The target, a DUF4279 domain-containing protein from Leptospira, posed a problem of mixed chemistry. Its strands and loops set aromatic and aliphatic side chains among acids and lysines, so a binder had to cover greasy surface without leaving buried charges unpartnered. The binding effects described here may be plausible, but they and the structures behind them were computed, not measured.

Target sequence: MIQNTQVKVDFSLIGDEFSPEYISQVLSLTPTETYRKGEDFVFGKTVLQRKETCWSLATNYEESLDINIQLDKVIVQLEDKIEAIIALMEKYNLITKIFIVIYIKDDQSPAMYFHSEKIDFFQRIRSNVEFDLYVV

Starting nanobody: QVQLQESGGGLVQAGGSLRLSCAASGTLVSGNNMGWYRQAPGKQREWVAGIWSNGNTYYADFVKGRFTISRDNAKNTVFLQMNSLKPEDTAVYYCNRFPAEGPEAIGPWGKGTQVTVSS

In silico complex, binder last:
């Protein structure tokens, strides 16, 4: 059971078929999670099969009242790799997504804002930005 | 406040079909992972099917191939088309939201809709 509002930020490269190991090599980054299309995964008591391949770099869930604390931890690892990310996206027809996952405890909403330089970063990597909010 | 209203259940003979509806208010189905759950008497509630916010659909092993989850974002409604129904599908069916990490539902349950499949 969480005691306070939690924030996690996840950057993902998503596509049909590609090598997550190759992504790691090209970007010189260690991903938090990878999976391949068709791979089994556990969802509660059910086993499902991935419908897409993913390379993911994320924070842990952390107590936070400002999403930018976690977002900066991810962006700082990516900001010198933008050209490589774009090249990989074009070569393998990948999409980029940034997931901002928030568990809100006791109506303590975190600050949710982007300064212009973050908006520029999202545009340069052509990323979707998605919020998953859960009031607990 | 989030409210979920299930409908479309009923009595049907084995091999028949039903289409369940889940009308949502206070939240958007398009912005959530939405799922169908069922609970038979004396059993725990179990996840049946889900439609993720990105549109991907997944099904529990026992219903794969017979049921189809879908949504109509304009009507803010989630559906479960159930074909080839079996007596073991008899249960109260519920919809709810769930997080990416697993099938445990978020928020309060609706009243559900009874599905009864006779042999």
């Amino acid at each position: 059971m969480i005691q306070n509002t939690q924030v996690k930020v996840d950057f993902s490269l998503i596509g049909d078929e590609f090598s997550p190991e190759y992504i790691s090599q090209v970007l010189s980054l260690t991903p938090t999670e990878t999976y391949r299309k068709g791979e089994d995964f556990v969802f509660g008591k059910t086993v499902l099969q991935r419908k897409e391949t993913c390379w993911s770099l994320a924070t842990n869930y952390e107590e936070s009242l400002d999403i930018n604390i976690q977002l900066d931890k991810v962006i700082v690892q990516l900001e010198d790799k933008i050209e490589a990310i774009i090249a990989l996206m074009e070569k393998y027809n990948l999409i980029t997504k940034i997931f901002i996952v928030i568990y809100i405890k006791d109506d303590q909403s975190p600050a949710m804002y982007f300064h212009s330089e973050k908006i520029d970063f999202f545009q340069r990597i052509r990323s979707n930005v998605e919020f998953d909010l859960y009031v607990v | 406040q989030v409210q979920l209203q299930e409908s479309g259940g009923g009595l049907v003979q084995a091999g028949g079909s039903l289409r369940l509806s889940c009308a949502a208010s206070g939240t958007l189905v398009s912005g959530n992972n939405m799922g169908w759950y069922r609970q038979a008497p004396g059993k725990q509630r179990e996840w049946v099917a889900g439609i993720w916010s990105n549109g991907n659909t997944y099904y529990a092993d026992f219903v794969k191939g017979r049921f189809t989850i879908s949504r109509d974002n304009a009507k803010n409604t989630v559906f479960l088309q159930m074909n080839s129904l079996k007596p073991e599908d008899t249960a109260v069916y519920y919809c709810n939201r769930f997080p990416a990490e697993g099938p445990e539902a978020i928020g309060p349950w609706g009243k559900g809709t009874q599905v009864t499949v006779s042999s």

Numbering runs sequentially along each chain, without an antibody scheme. In the starting model, the binder's framework Trp47, CDR2 Trp52 and CDR3 Phe98 and Pro103 gathered around target Phe43. The rest of CDR2 reached target Phe41, Leu48 and Lys51, while CDR3 extended to target Tyr61 and Tyr134.

## Positions 58 and 98

With tyrosine 58 to threonine and phenylalanine 98 to leucine in the binder, predicted affinity fell sharply. Tyr58 had rested against target Phe41, Leu48 and Lys51, and Phe98 against Phe43. Losing both rings probably removed too much hydrophobic surface, but the variant could not be placed reliably, so its contacts were unknown.

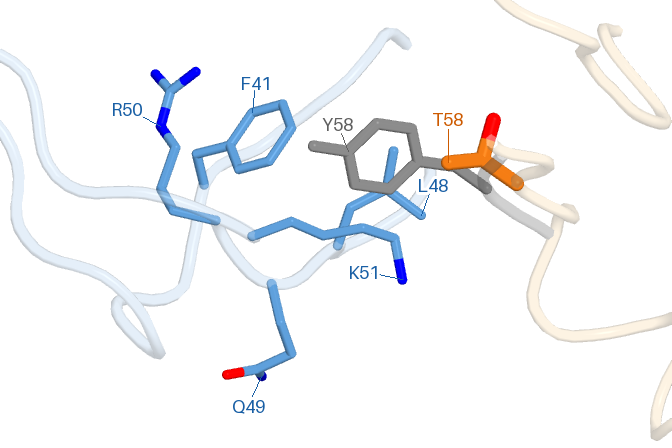
Tyrosine 58 to threonine near target Phe41, Leu48 and Lys51, with the old side chain gray, the new one orange and target residues blue. Each close-up shows one of several predicted models, with close polar atoms joined by dashes; only those that persist from model to model count as bonds in the text.

## Positions 57 and 100

Threonine 57 to glutamate with alanine 100 to proline was expected to leave binding about unchanged. Binder position 57 kept its hydrogen bond to target Lys51, which used the backbone and so needed no particular side chain. Pro100 leaned on target Tyr134, which alanine had only brushed, without evident benefit.

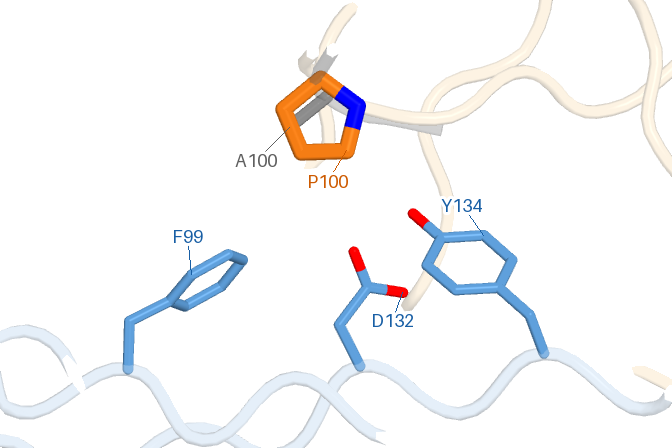
Alanine 100 to proline near target Phe99, Asp132 and Tyr134.

## Positions 54 and 99

Owing to asparagine 54 to arginine and proline 99 to threonine, the modelled complex weakened. In CDR2, Arg54 gained a salt bridge to target Glu52 and a hydrogen bond to Tyr35. In CDR3, Thr99 kept proline's contact with target Tyr134 and added Tyr103. These apparent gains did not explain the decline.

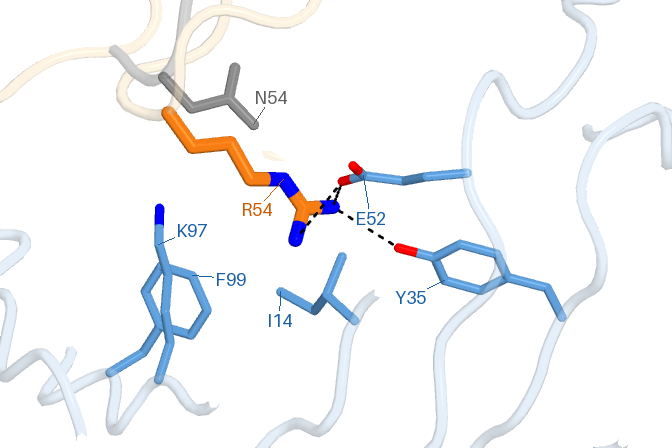
Asparagine 54 to arginine near target Tyr35, Glu52 and Lys97.

## Positions 56 and 57

Under asparagine 56 to aspartate and threonine 57 to glutamate, computed binding was essentially unaffected. Asp56 settled against target Lys51 but brought its negative charge close to Glu52, and the effects may have cancelled. Glu57 again preserved the backbone bond.

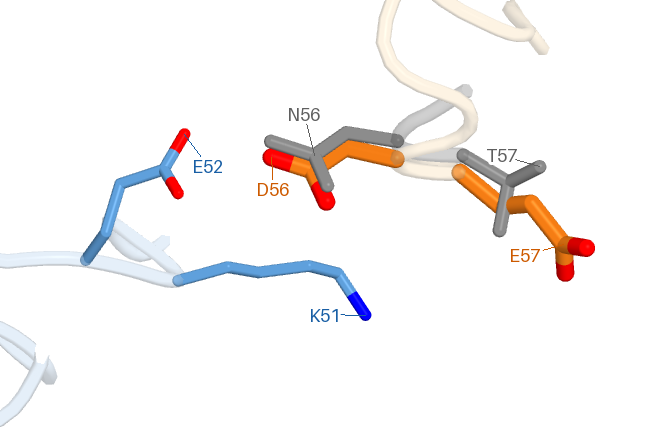
Asparagine 56 to aspartate and threonine 57 to glutamate beside target Lys51 and Glu52.

## Positions 53 and 56

Predicted affinity for the variant with serine 53 to arginine and asparagine 56 to tryptophan went up. Both original CDR2 residues had scarcely reached the target. Arg53 formed salt bridges with target Glu130 and Asp132, strand neighbours well spaced for a long, positive side chain. Trp56 lay against target Lys51 and Glu52, and binder Tyr58 gained a hydrogen bond to the target's Gln49 backbone. Both replacements were carried forward.

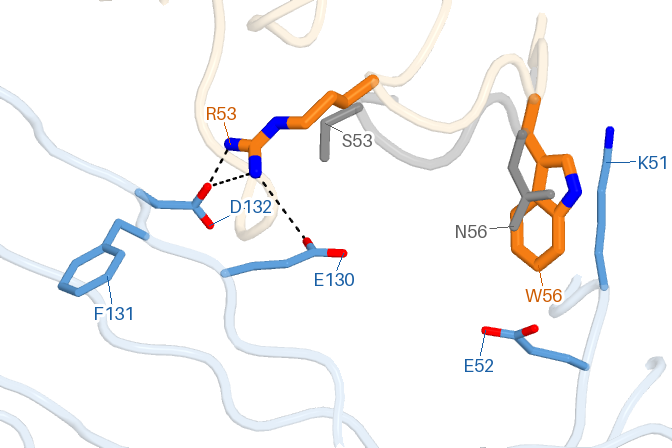
Serine 53 to arginine and asparagine 56 to tryptophan near target Lys51, Glu52, Glu130 and Asp132.

## Positions 56 and 102

The variant with tryptophan 56 to asparagine and glycine 102 to tyrosine was predicted to bind much like the best design so far. Asn56 gave up most contact with target Lys51 and Glu52, while Tyr102, like glycine, only grazed Phe43. This suggested that Arg53 had supplied much of the earlier gain, although its new bond to the target's Phe131 backbone may have masked a loss.

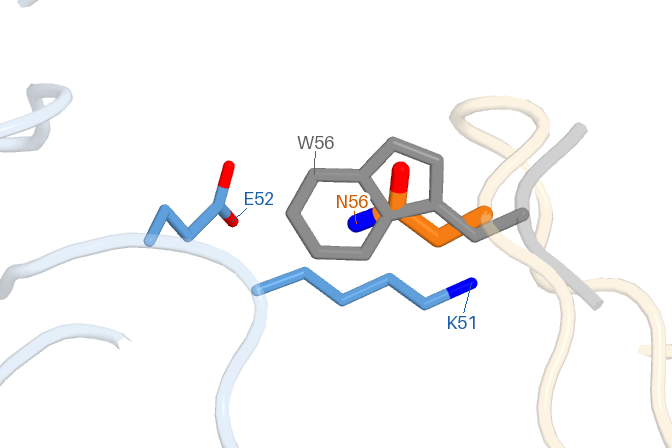
Tryptophan 56 to asparagine beside target Lys51 and Glu52.

## Positions 58 and 98 again

When tyrosine 58 to asparagine and phenylalanine 98 to alanine went into the binder, predicted affinity fell. Asn58 retained target Leu48 but lost Phe41, Lys51 and the bond to Gln49, and Ala98 no longer reached Phe43. Short side chains apparently could not cover these surfaces, though the cost could not be divided between them.

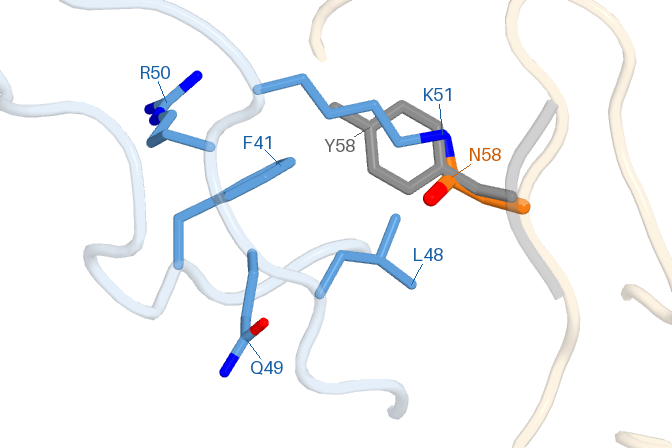
Tyrosine 58 to asparagine near target Phe41, Leu48, Gln49 and Lys51.

## Positions 58 and 103

Tyrosine 58 to serine with proline 103 to valine was expected to weaken binding. Ser58 held only target Leu48, whereas Val103 preserved proline's contacts with target Phe43 and Gly44. With binder Phe98 intact this time, the missing tyrosine was the likelier cause, although proline's rigidity may also have mattered.

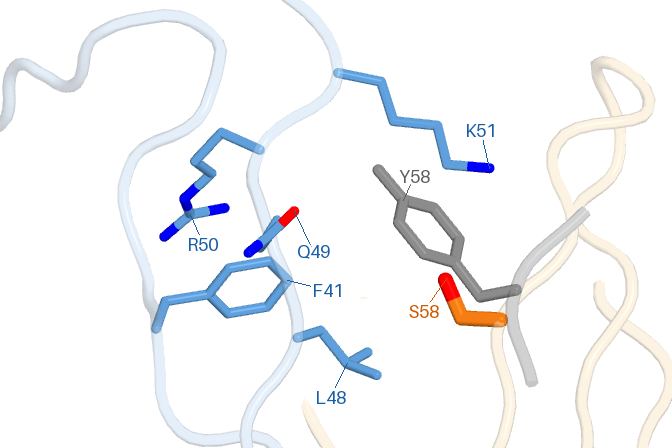
Tyrosine 58 to serine near target Phe41, Leu48, Gln49 and Lys51.

## Positions 53 and 56 again

Owing to arginine 53 to leucine and tryptophan 56 to histidine, the modelled complex weakened greatly. His56 still lay against target Lys51 and Glu52, but uncharged Leu53 hardly met Glu130 and Asp132. Since removing the tryptophan had been tolerated earlier, the lost salt bridges were the more probable explanation.

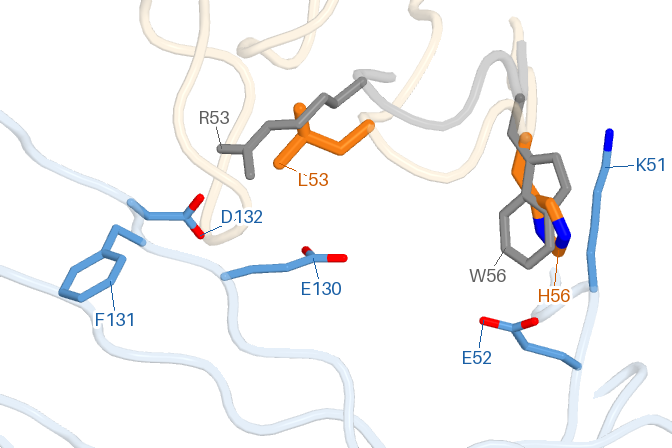
Arginine 53 to leucine and tryptophan 56 to histidine near target Lys51, Glu52, Glu130 and Asp132.

## Positions 32 and 99

Under asparagine 32 to lysine and proline 99 to asparagine, predicted binding was better. Asn99 kept the contact with target Tyr134 and added hydrogen bonds to Tyr61 and Tyr103, which proline's side chain could not make. Binder Arg97 gained a salt bridge to target Asp132 and a bond to the Leu133 backbone, while Arg53 bonded to the Phe131 backbone. CDR1 position 32 made no lasting contact before or after, though an indirect contribution remained possible. Both replacements were carried forward.

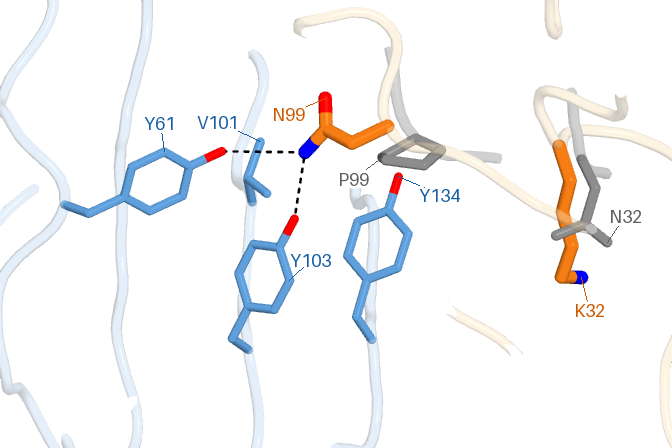
Proline 99 to asparagine and asparagine 32 to lysine, shown with target Tyr61, Tyr103 and Tyr134.

## Positions 57 and 106

Predicted affinity for the variant with threonine 57 to tyrosine and isoleucine 106 to alanine stayed about the same. Tyr57 kept the backbone bond to target Lys51. Ala106 lost target Tyr103 but retained Tyr134, so the extra bulk seemed dispensable, unless new contacts from binder Trp47, Trp56 and Tyr58 compensated.

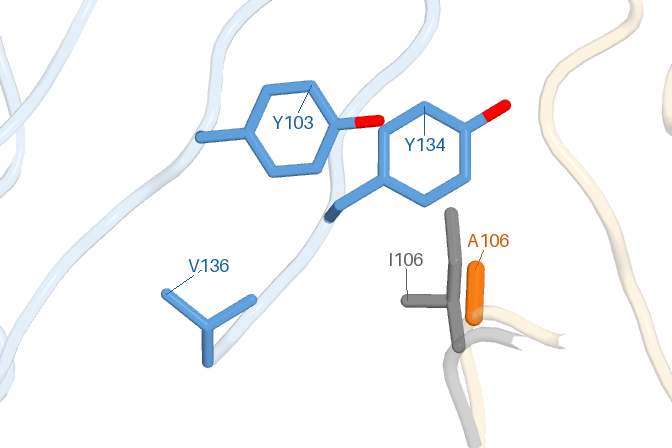
Isoleucine 106 to alanine near target Tyr103, Tyr134 and Val136.

## Positions 59 and 101

The variant with tyrosine 59 to tryptophan and glutamate 101 to tryptophan was predicted to bind far more weakly than the best design so far. Either ring at position 59 merely skimmed target Thr46 and Leu48. Glu101, however, had paired with target Lys8 and hydrogen-bonded to Tyr61. Trp101 traded these for contact with target Val101, and binder Asn99 also lost its bond to Tyr61. Greasy contact seemed a poor substitute for that polar network.

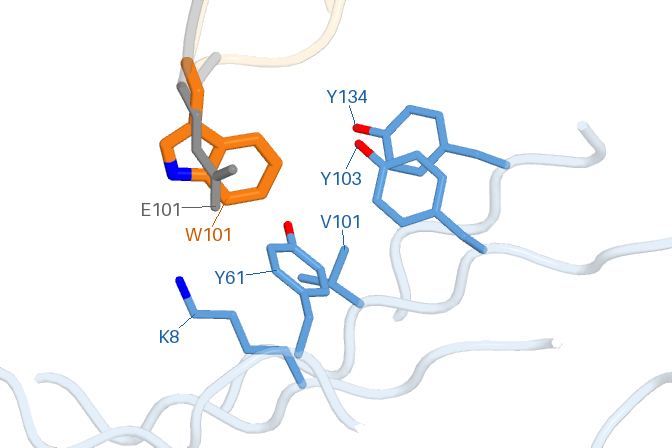
Glutamate 101 to tryptophan near target Lys8, Tyr61 and Val101.

## Positions 97 and 103

With arginine 97 to proline and proline 103 to tyrosine in the binder, predicted affinity dropped steeply. Pro97 abandoned arginine's contacts with target Asp132, Leu133 and Tyr134, and may have distorted the base of CDR3. The binder's new Tyr103 still met target Phe43 and Gly44, so the visible damage lay mainly at position 97.

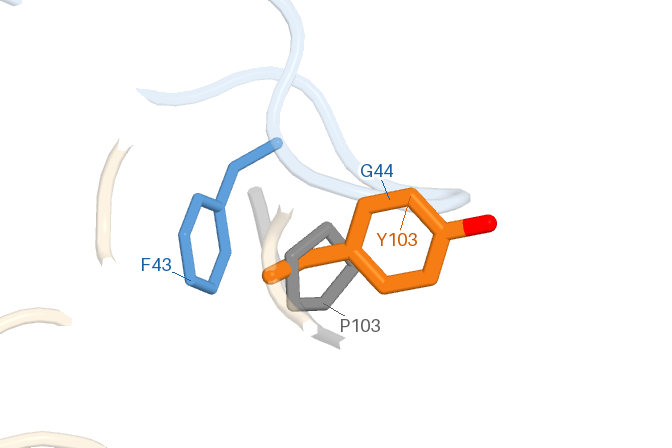
Proline 103 to tyrosine beside target Phe43 and Gly44.

## Positions 59 and 103

Tyrosine 59 to tryptophan with proline 103 to asparagine was expected to weaken binding. Trp59 stayed peripheral, and Asn103 still touched target Phe43 and Gly44. Elsewhere, binder Arg53, Arg97 and Asn99 lost their links to target Phe131, Asp132 and Tyr61, respectively. Proline may have braced CDR3, but neither replacement was tested alone.

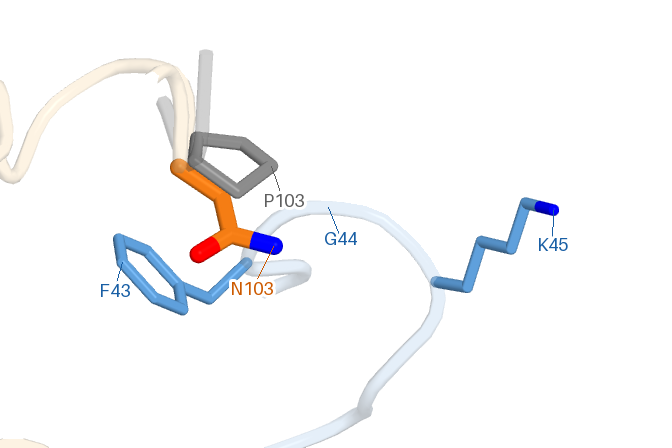
Proline 103 to asparagine near target Phe43, Gly44 and Lys45.

## Positions 33 and 102

Owing to asparagine 33 to aspartate and glycine 102 to serine, the modelled complex weakened. Asp33 lost a marginal contact with target Tyr134, and Ser102 remained at the fringe of Phe43. Binder Arg53 let go of target Glu130 and Phe131, and Asn99 of Tyr61. Since tyrosine had been tolerated at position 102, the added negative charge was the stronger suspect, though the local contacts explained little.

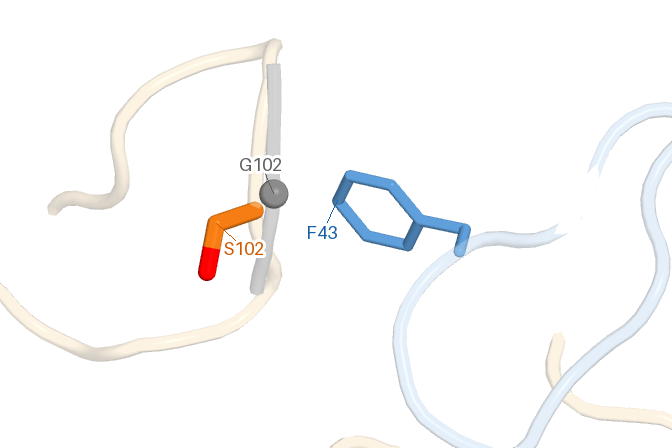
Glycine 102 to serine beside target Phe43.

## Positions 100 and 101

Under alanine 100 to glycine and glutamate 101 to lysine, computed binding was worse. Gly100, like alanine, scarcely met target Phe43. Lys101 found a salt bridge with target Glu33 but gave up Lys8 and Tyr61, and binder Asn99 lost Tyr61 too. The new ion pair apparently could not replace the original network.

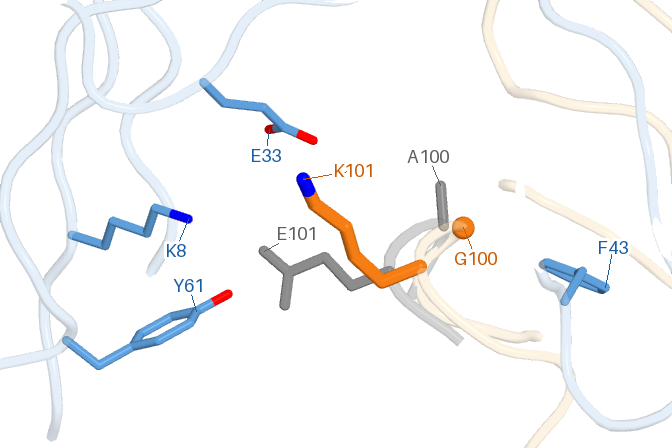
Glutamate 101 to lysine and alanine 100 to glycine near target Lys8, Glu33, Phe43 and Tyr61.

## Positions 56 and 101

Predicted affinity for the variant with tryptophan 56 to lysine and glutamate 101 to tryptophan went far down. Lys56 touched target Lys51 but not Glu52. Trp101 lay against target Tyr61 and Val101 without glutamate's polar bonds, and binder Arg97 lost its hold on target Asp132, Leu133 and Tyr134. The missing glutamate again seemed the likeliest cause.

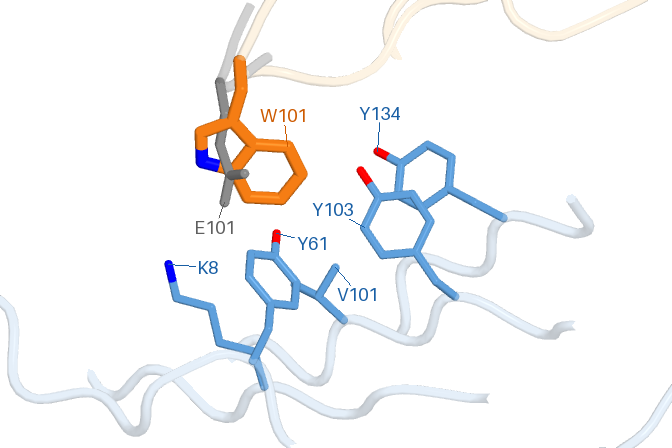
Glutamate 101 to tryptophan among target Lys8, Tyr61, Val101 and Tyr134.

## The resulting design

The best design overall combined asparagine 32 to lysine, serine 53 to arginine, asparagine 56 to tryptophan and proline 99 to asparagine. It was predicted to bind far better than the start, with a confidently modelled interface.

Final sequence: QVQLQESGGGLVQAGGSLRLSCAASGTLVSGKNMGWYRQAPGKQREWVAGIWRNGWTYYADFVKGRFTISRDNAKNTVFLQMNSLKPEDTAVYYCNRFNAEGPEAIGPWGKGTQVTVSS

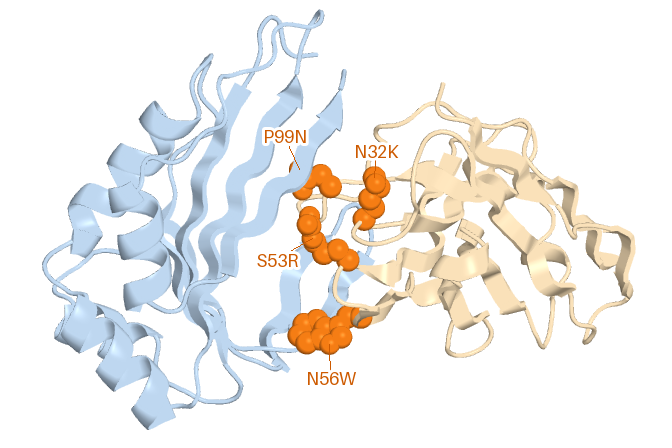
The final complex, with the target pale blue, the binder pale orange and side chains that differ from the start as orange spheres.

The predictions favored an aromatic core flanked by matched charges. Binder Tyr58 covered target Phe41, Leu48 and Lys51, while Phe98, Pro103 and the untested Trp47 and Trp52 surrounded Phe43. Arginines at binder positions 53 and 97 suited the strand bearing target Glu130 and Asp132. Glutamate at 101 suited target Lys8 and Tyr61, and asparagine at 99 offered hydrogen bonds to target Tyr61 and Tyr103. Binder positions 56, 57, 100, 102 and 106 each tolerated some change.

Because replacements came in pairs, these assignments remained inferences. The predictions argued against shrinking the binder's aromatics at 58 and 98, removing either arginine, or giving position 101 a bulky or positive side chain, and more tentatively against replacing Pro103 or placing an acid at 33.